Target, a PadR family transcriptional regulator from Bacillales: MTRLMVLGLLKKQPMSGYEIQRFLQLDHVNQWAEILPGSIYHALKKLESESYIEIDTIEHTGNRAKATYIITDQGEQEYARLIEESLSRPSLVFPTDIYTALLFHGDLAREQVLIAVESQIDLIRKKYDETRTAQAEQNDLSDEEVLIFDHMYSLFKAHLKLLNGIRLYIQRNKK

Starting design, a minibinder of 81 residues: MTNEELQEVLIDLVNQASADQLRELYRQMRDFMGGPEDPDEDGDMGDDTLLELRIVFVDASAFMPDEVLEEAIRKLRRIMQ

A model of the two together, with the target as the first chain:
Amino acid sequence: MTRLMVLGLLKKQPMSGYEIQRFLQLDHVNQWAEILPGSIYHALKKLESESYIEIDTIEHTGNRAKATYIITDQGEQEYARLIEESLSRPSLVFPTDIYTALLFHGDLAREQVLIAVESQIDLIRKKYDETRTAQAEQNDLSDEEVLIFDHMYSLFKAHLKLLNGIRLYIQRNKK
Amino acid sequence: MTNEELQEVLIDLVNQASADQLRELYRQMRDFMGGPEDPDEDGDMGDDTLLELRIVFVDASAFMPDEVLEEAIRKLRRIMQ
Repeated sequence: MTRLMVLGLLKKQPMSGYEIQRFLQLDHVNQWAEILPGSIYHALKKLESESYIEIDTIEHTGNRAKATYIITDQGEQEYARLIEESLSRPSLVFPTDIYTALLFHGDLAREQVLIAVESQIDLIRKKYDETRTAQAEQNDLSDEEVLIFDHMYSLFKAHLKLLNGIRLYIQRNKK
Repeated sequence: MTNEELQEVLIDLVNQASADQLRELYRQMRDFMGGPEDPDEDGDMGDDTLLELRIVFVDASAFMPDEVLEEAIRKLRRIMQ
């Protein structure tokens, strides 16, 4: 995902690592694209070594060094390949850890299970509210970005339904 | 200190540090900085030049909250002793 994001941004215009990080820190992007600074720099270094990008300039403003990158013709071909690969690859992911825990929860005390489930419910409600706030603060989302947000809300709701179902099941079974 | 003032302190230290000292700071700050996209790849930055390491920390510092900047400053000062 990081390689495709970097190539896609550089396809639009030359950028520094700072400018790439700034895009990824936008509230409506970082709700689903949590990319750390080191991941960006490792991707930039690898893409350069593979000749998909190159350094355009290195400049100093005071004591701050800054490298600006550009995409190459080979990089544009790799960008197109990564888009096709990403859209063609199976993308449905299941939360298999919680499914497995549900199958065997009876081996843990029911109060411990309830505490863990309630903590997850609170976490997901918080993330849902944060995601709604991030979307509401943005005026110029693309149609694709709106689809991503709508899908994220559906995922939050589906996960909450599962967790609430587990909580109700355990509460009914007092033993 | 403001976030911008903390950034300037860290950048001054980064510009005084050696490549080995910046590699060590990266290792100690791994939770914020992250690693390579490929989990099998060693992310120790061992072959990065001093200039590359300075650019990495200068760029990253702009996105550090106050507590992360304070942690980075404290750690780098200790590394440089």

The site on the target is mostly helical. One patch includes Y18, Q21 and R22, and another runs from P37, G38 and S39 to Y41, H42 and K45. The site also takes in N63, in a loop, and the strand residues I58, R64 and A65. In the starting design, the binder's helix 1 meets the target's N63 and R64. Helix 2 and the long loop after it cover the region from P37 to K45, and helix 3 reaches across the site to Y18.

All structures here are models, and every verdict on binding is a prediction drawn from them, not a measurement. Each variant is made from, and compared with, the best design so far, called the incumbent.

## Variant 1: A60P

A60P is predicted to impair binding severely. In the starting design, A60 sits in the binder's helix 3 and rests against the target's P37. With proline there, the model cannot place the binder reliably, so there are no new contacts to compare. Proline lacks the backbone NH that a helix uses for hydrogen bonding, and it may distort a stretch that supplies much of the interface. The starting design remains the incumbent.

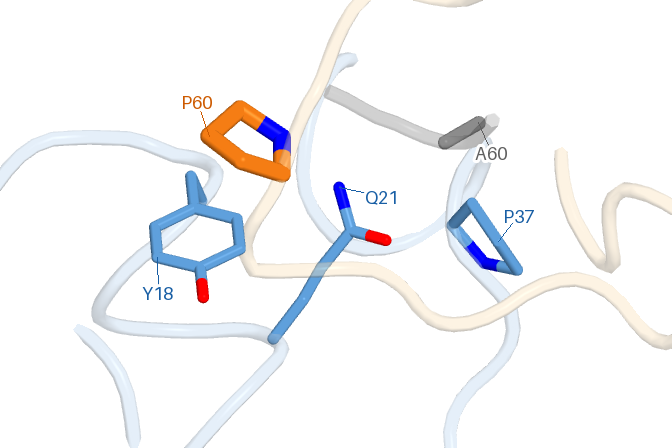
A60P laid onto the earlier design's pose near the target's Y18, Q21 and P37, with the old side chain in gray, the new one in orange and target residues in blue. Each close-up shows one of several predicted models, with close polar atoms joined by dashes; the text goes by what most predictions agree on, which may be fewer bonds.

## Variant 2: V58I

V58I ranks better than the starting design and becomes the incumbent. The binder's position 58, in helix 3, lies against the target's R64 both before and after the substitution. Arginine has a hydrocarbon stem beneath its charged tip, and isoleucine's extra carbon plausibly covers that stem more fully than valine can.

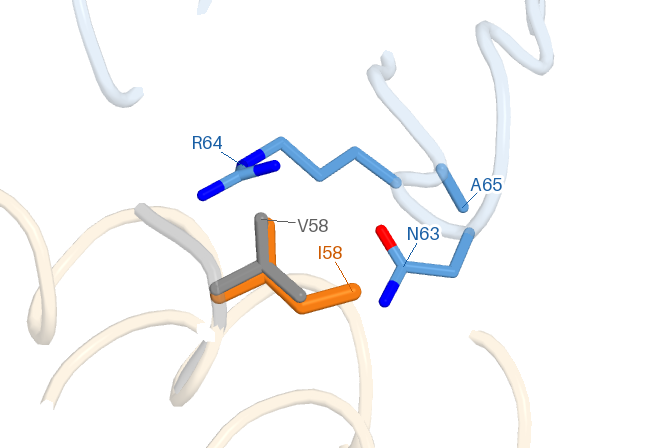
V58I beside the target's N63, R64 and A65.

## Variant 3: M33L

With M33L, predicted binding is essentially unchanged. The binder's M33, in helix 2, forms a backbone-to-backbone hydrogen bond with the target's G38, and leucine keeps it. Elsewhere, the binder's E52 picks up a contact with the target's Y41, to no evident benefit. A bond between main chains needs no particular side chain, which may be why the swap is tolerated. The incumbent keeps methionine.

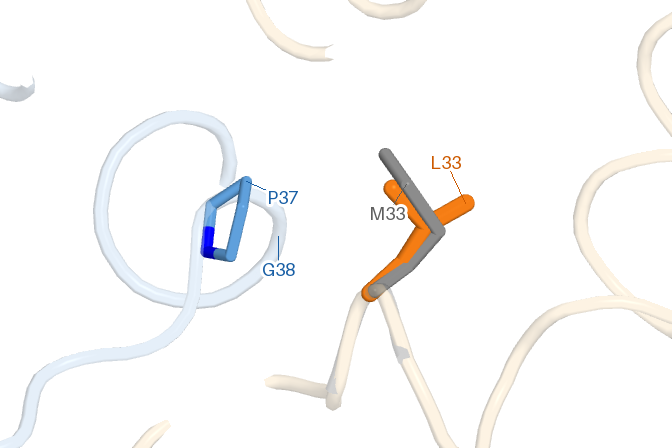
M33L with the target's P37 and G38.

## Variant 4: V56E

V56E brings a large predicted loss and is dropped. In the incumbent, V56 of helix 3 presses against the target's Y41, whereas the variant yields no trustworthy binding pose. A small nonpolar side chain suits an aromatic neighbor. Glutamate is longer and charged, and shielding its carboxylate from water in this spot would probably be costly.

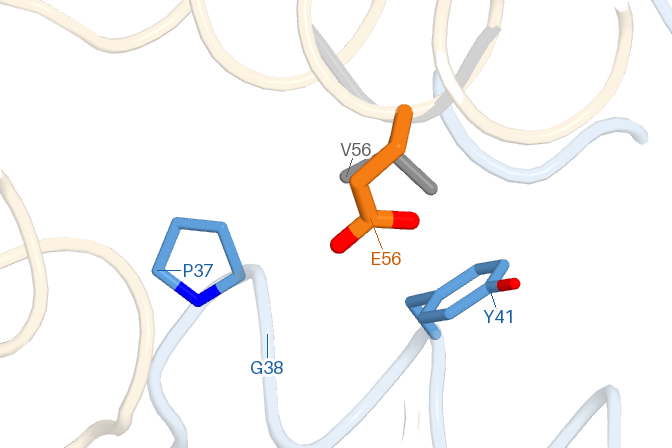
V56E superimposed on the earlier design's pose, with the target's P37, G38 and Y41.

## Variant 5: E8I

The E8I variant is expected to be a much weaker binder than the incumbent. E8, in the binder's helix 1, makes a salt bridge with the target's R64. Isoleucine cannot pair with a positive charge, and the modeled placement of the binder becomes uncertain. This suggests that the salt bridge helps hold helix 1 on the site. E8 stays.

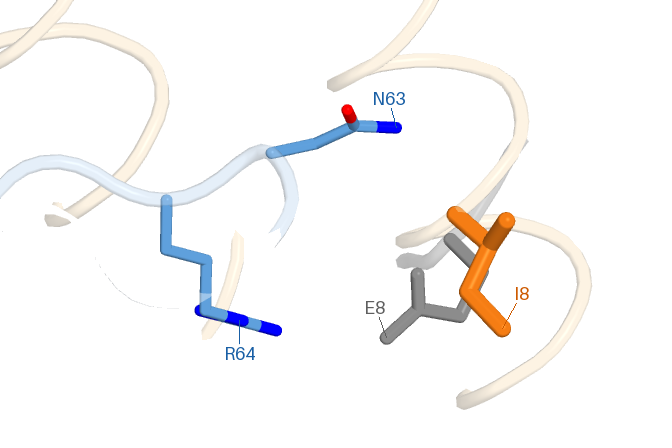
E8I near the target's N63 and R64.

## Variant 6: I55V

I55V scores far below the incumbent and is not kept. The binder's I55, in helix 3, nestles against the target's A65. Valine is only one carbon smaller, yet the variant has no dependable pose. Alanine offers very little side chain, so the binder may need isoleucine's full reach to fill the space, although this one contact hardly explains so large an effect.

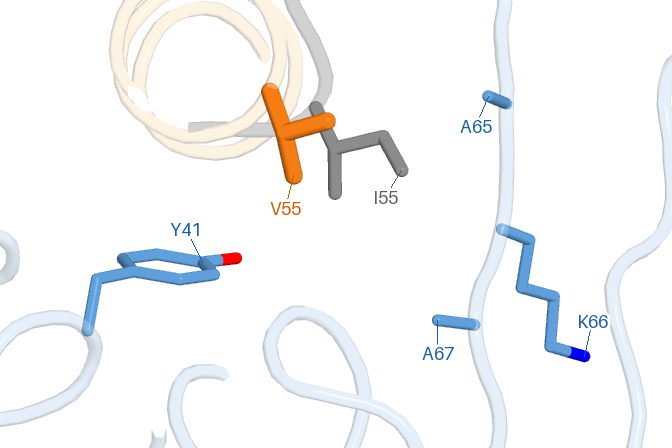
I55V among the target's Y41, A65, K66 and A67.

## Variant 7: D48F

D48F is predicted to improve binding, and it joins V58I in the new incumbent. D48, in the binder's loop before helix 3, touches the target's Y41 and K45, with a hydrogen bond to the first and a salt bridge to the second. Phenylalanine gives up those polar interactions and lies against Y41, H42 and K45 together.

The surroundings adjust as well. The binder's M45 moves from the target's Y41 to H42, and the binder's D47 now touches the target's K45 and hydrogen-bonds to it through the backbone. In helix 2, Y26 loses contact with the target's G38, and F32 with the target's P37. Two aromatic rings and a lysine stem make a good bed for a phenyl group, and this packing, along with the shifted loop, appears to outweigh what is lost.

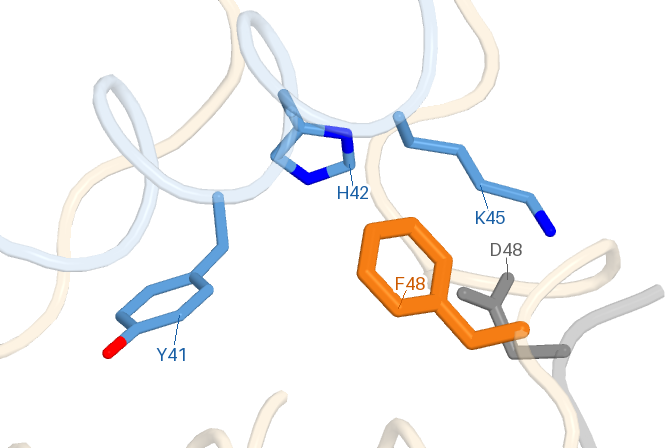
D48F with the target's Y41, H42 and K45.

## Variant 8: A62S

A62S ranks about level with the incumbent, which keeps its alanine. The binder's position 62, in helix 3, touches the target's Y18 with either residue. Serine adds a hydroxyl but gains no hydrogen bond to the target, so the contact seems indifferent to a little extra polarity.

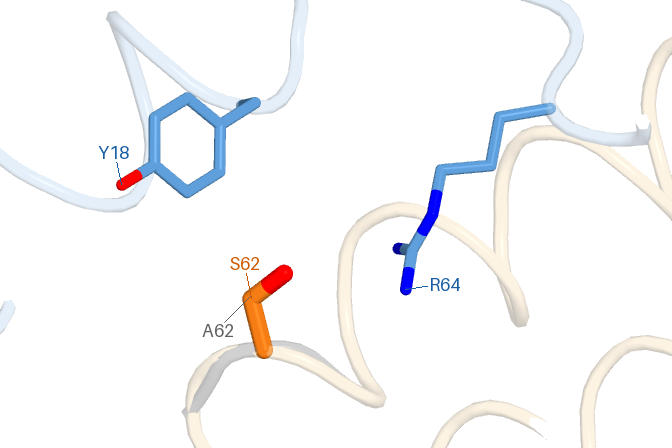
A62S near the target's Y18 and R64.

## Variant 9: G34F

For G34F the predicted loss is large, and the incumbent stands. G34, in the loop just after the binder's helix 2, only grazes the target's L36 and G38. Phenylalanine makes real contact with G38, but the following binder residues lose theirs. G35 no longer hydrogen-bonds to the target's S39, P36 leaves H42, and E37 loses its hydrogen bond to the backbone of T2. The loop probably relies on glycine's small size or flexibility to lie close to the target, so a ring gains a local contact at its neighbors' expense.

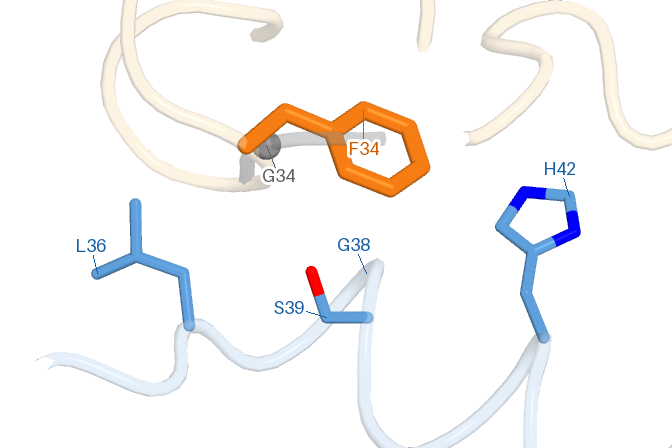
G34F among the target's L36, G38, S39 and H42.

## Variant 10: P36M

P36M ranks worse than the incumbent and is set aside. Proline and methionine at this binder loop position both rest on the target's H42. However, the binder's Y26 loses its hydrogen bond to H42 and regains contact with the target's G38. Proline's rigid ring may help fix the local geometry that supports this bond, which a flexible methionine would do less well.

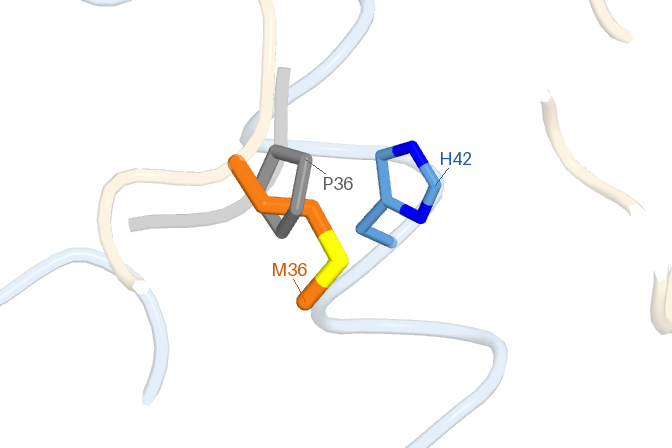
P36M beside the target's H42.

## Variant 11: E8D

E8D makes little difference to predicted binding, so glutamate is retained. Aspartate in the binder's helix 1 is shorter but still forms the salt bridge with the target's R64. Taken with E8I, this points to negative charge as the important feature at position 8, with some freedom in length.

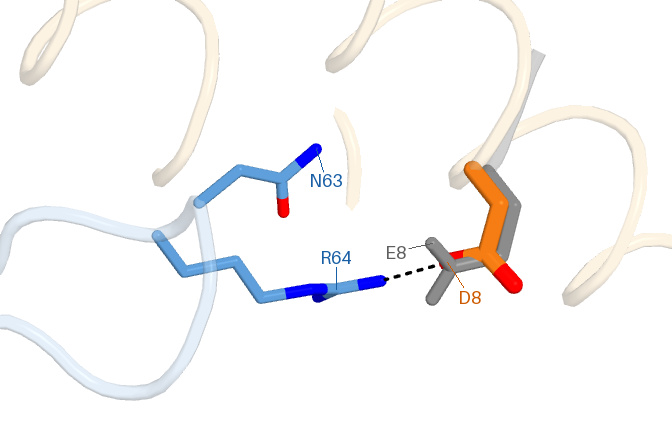
E8D with the target's N63 and R64.

## Variant 12: G35H

The G35H variant is expected to be a weaker binder and is not carried forward. The backbone hydrogen bond from this binder loop position to the target's S39 survives, and the binder's Y26 even recovers its contact with the target's G38. The contacts therefore do not account for the loss. One possibility is that the loop adopts a shape that is comfortable for glycine and strained for histidine.

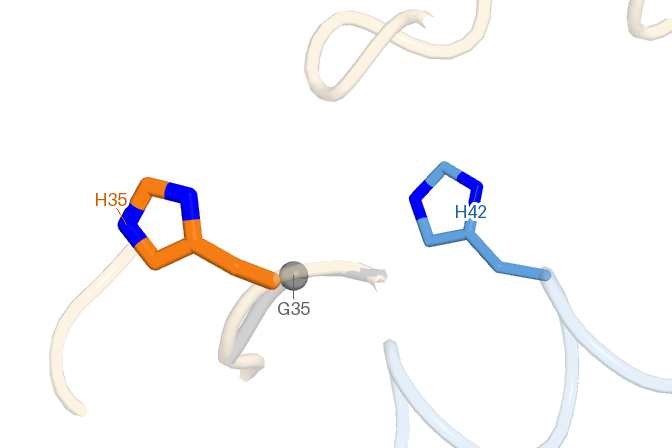
G35H near the target's H42.

## Variant 13: I58Y

I58Y scores on a par with the incumbent, and isoleucine stays. Tyrosine in the binder's helix 3 keeps the contact with the target's R64 and extends to A65, while the binder's E8 gains a hydrogen bond to the target's N63. Meanwhile the binder's L51 loses contact with the target's own I58. These changes may cancel out. Both residues tried in place of the original valine offer R64 more surface, but going beyond isoleucine brings no further predicted gain.

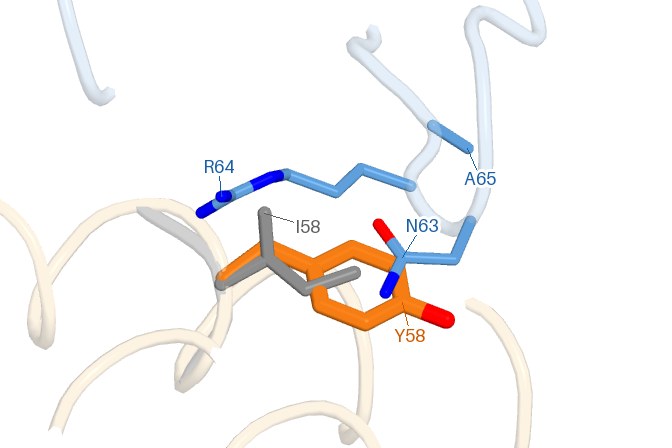
I58Y alongside the target's N63, R64 and A65.

## Variant 14: M33F

M33F neither improves nor impairs predicted binding appreciably, and it is not adopted. In this incumbent, M33 of helix 2 touches the target's P37 as well as bonding backbone to backbone with G38. Phenylalanine preserves both interactions, and the binder's neighboring F32 returns to P37. As with leucine, the main-chain bond persists, and the choice among these hydrophobic side chains seems to matter little.

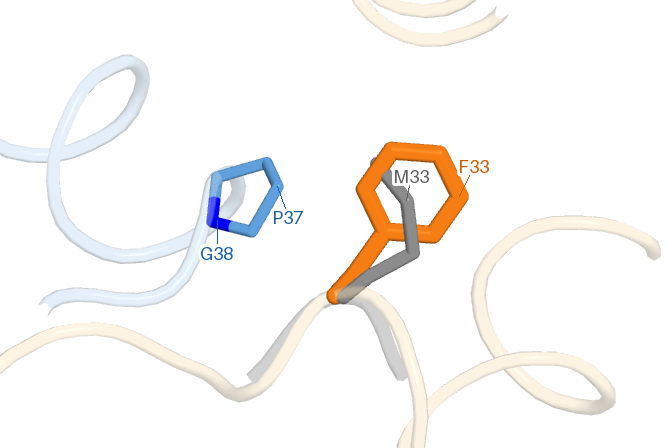
M33F next to the target's P37 and G38.

## Variant 15: D38I

D38I gives a predicted loss, leaving the incumbent in place. Neither aspartate nor isoleucine at this binder loop position makes a consistent contact with the target, so direct contacts offer no explanation. Aspartate might stabilize the loop's shape, or add to a longer-range attraction between this acidic loop and positive target residues such as K46.

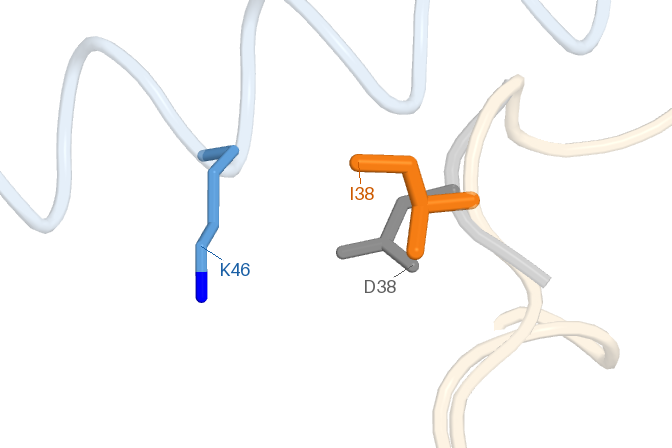
D38I with the target's K46.

## Variant 16: A62P

With A62P, the ranking stays about the same, and the incumbent is unchanged. Proline touches the target's Y18 just as alanine and serine do. The contacts do not show why the binder's helix 3 accepts proline here but not at position 60. Position 62 is nearer the end of the helix, where a disturbance may matter less.

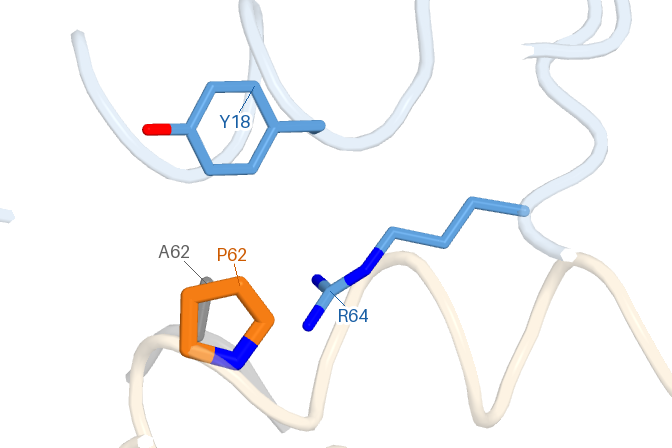
A62P beside the target's Y18 and R64.

## The best design

The best design overall is D48F/V58I, which ranks far better than the starting design and has a confidently predicted interface.

Final sequence: MTNEELQEVLIDLVNQASADQLRELYRQMRDFMGGPEDPDEDGDMGDFTLLELRIVFIDASAFMPDEVLEEAIRKLRRIMQ

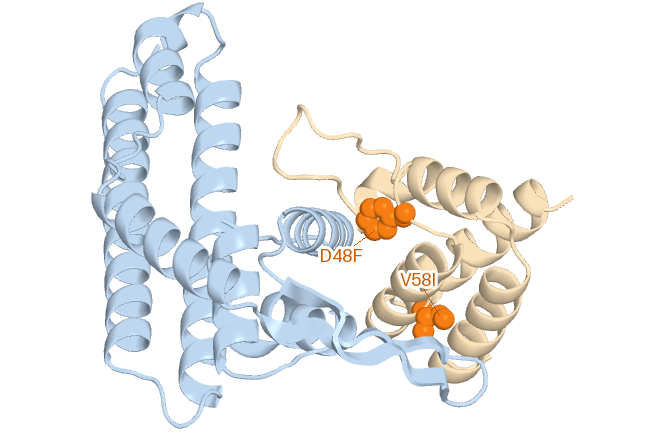
The whole final complex, with the target in pale blue, the binder in pale orange and the side chains that differ from the start as orange spheres.

## What this target wants from a binder

The predictions favor close nonpolar packing from helix 3 and the loop before it. That means phenylalanine at binder position 48 against the target's Y41, H42 and K45, isoleucine at 55 against A65, and valine at 56 against Y41. The target's R64 is best served by two kinds of partner: an acidic residue at binder position 8, and isoleucine or tyrosine at 58.

The models also favor keeping the binder's G34, G35, P36 and D38, in the loop that passes the target's S39 and H42. There is more freedom at binder position 33, which accepts methionine, leucine or phenylalanine, and at 62, which accepts alanine, serine or proline.

Other contacts in the final model go untested by substitution. The binder's D12 and N15 hydrogen-bond to the target's N63, Y26 to H42, and D59 to Y18 and Y41. The binder's F63 lies against the target's Y18, Q21, R22 and L26. The binder's E52 forms a salt bridge with the target's K45, though it also sits near the like charge of the target's E48.

On the binder, the predictions argue most strongly against proline at 60, glutamate at 56, a shorter side chain at 55, loss of the negative charge at 8, and a bulky ring at 34.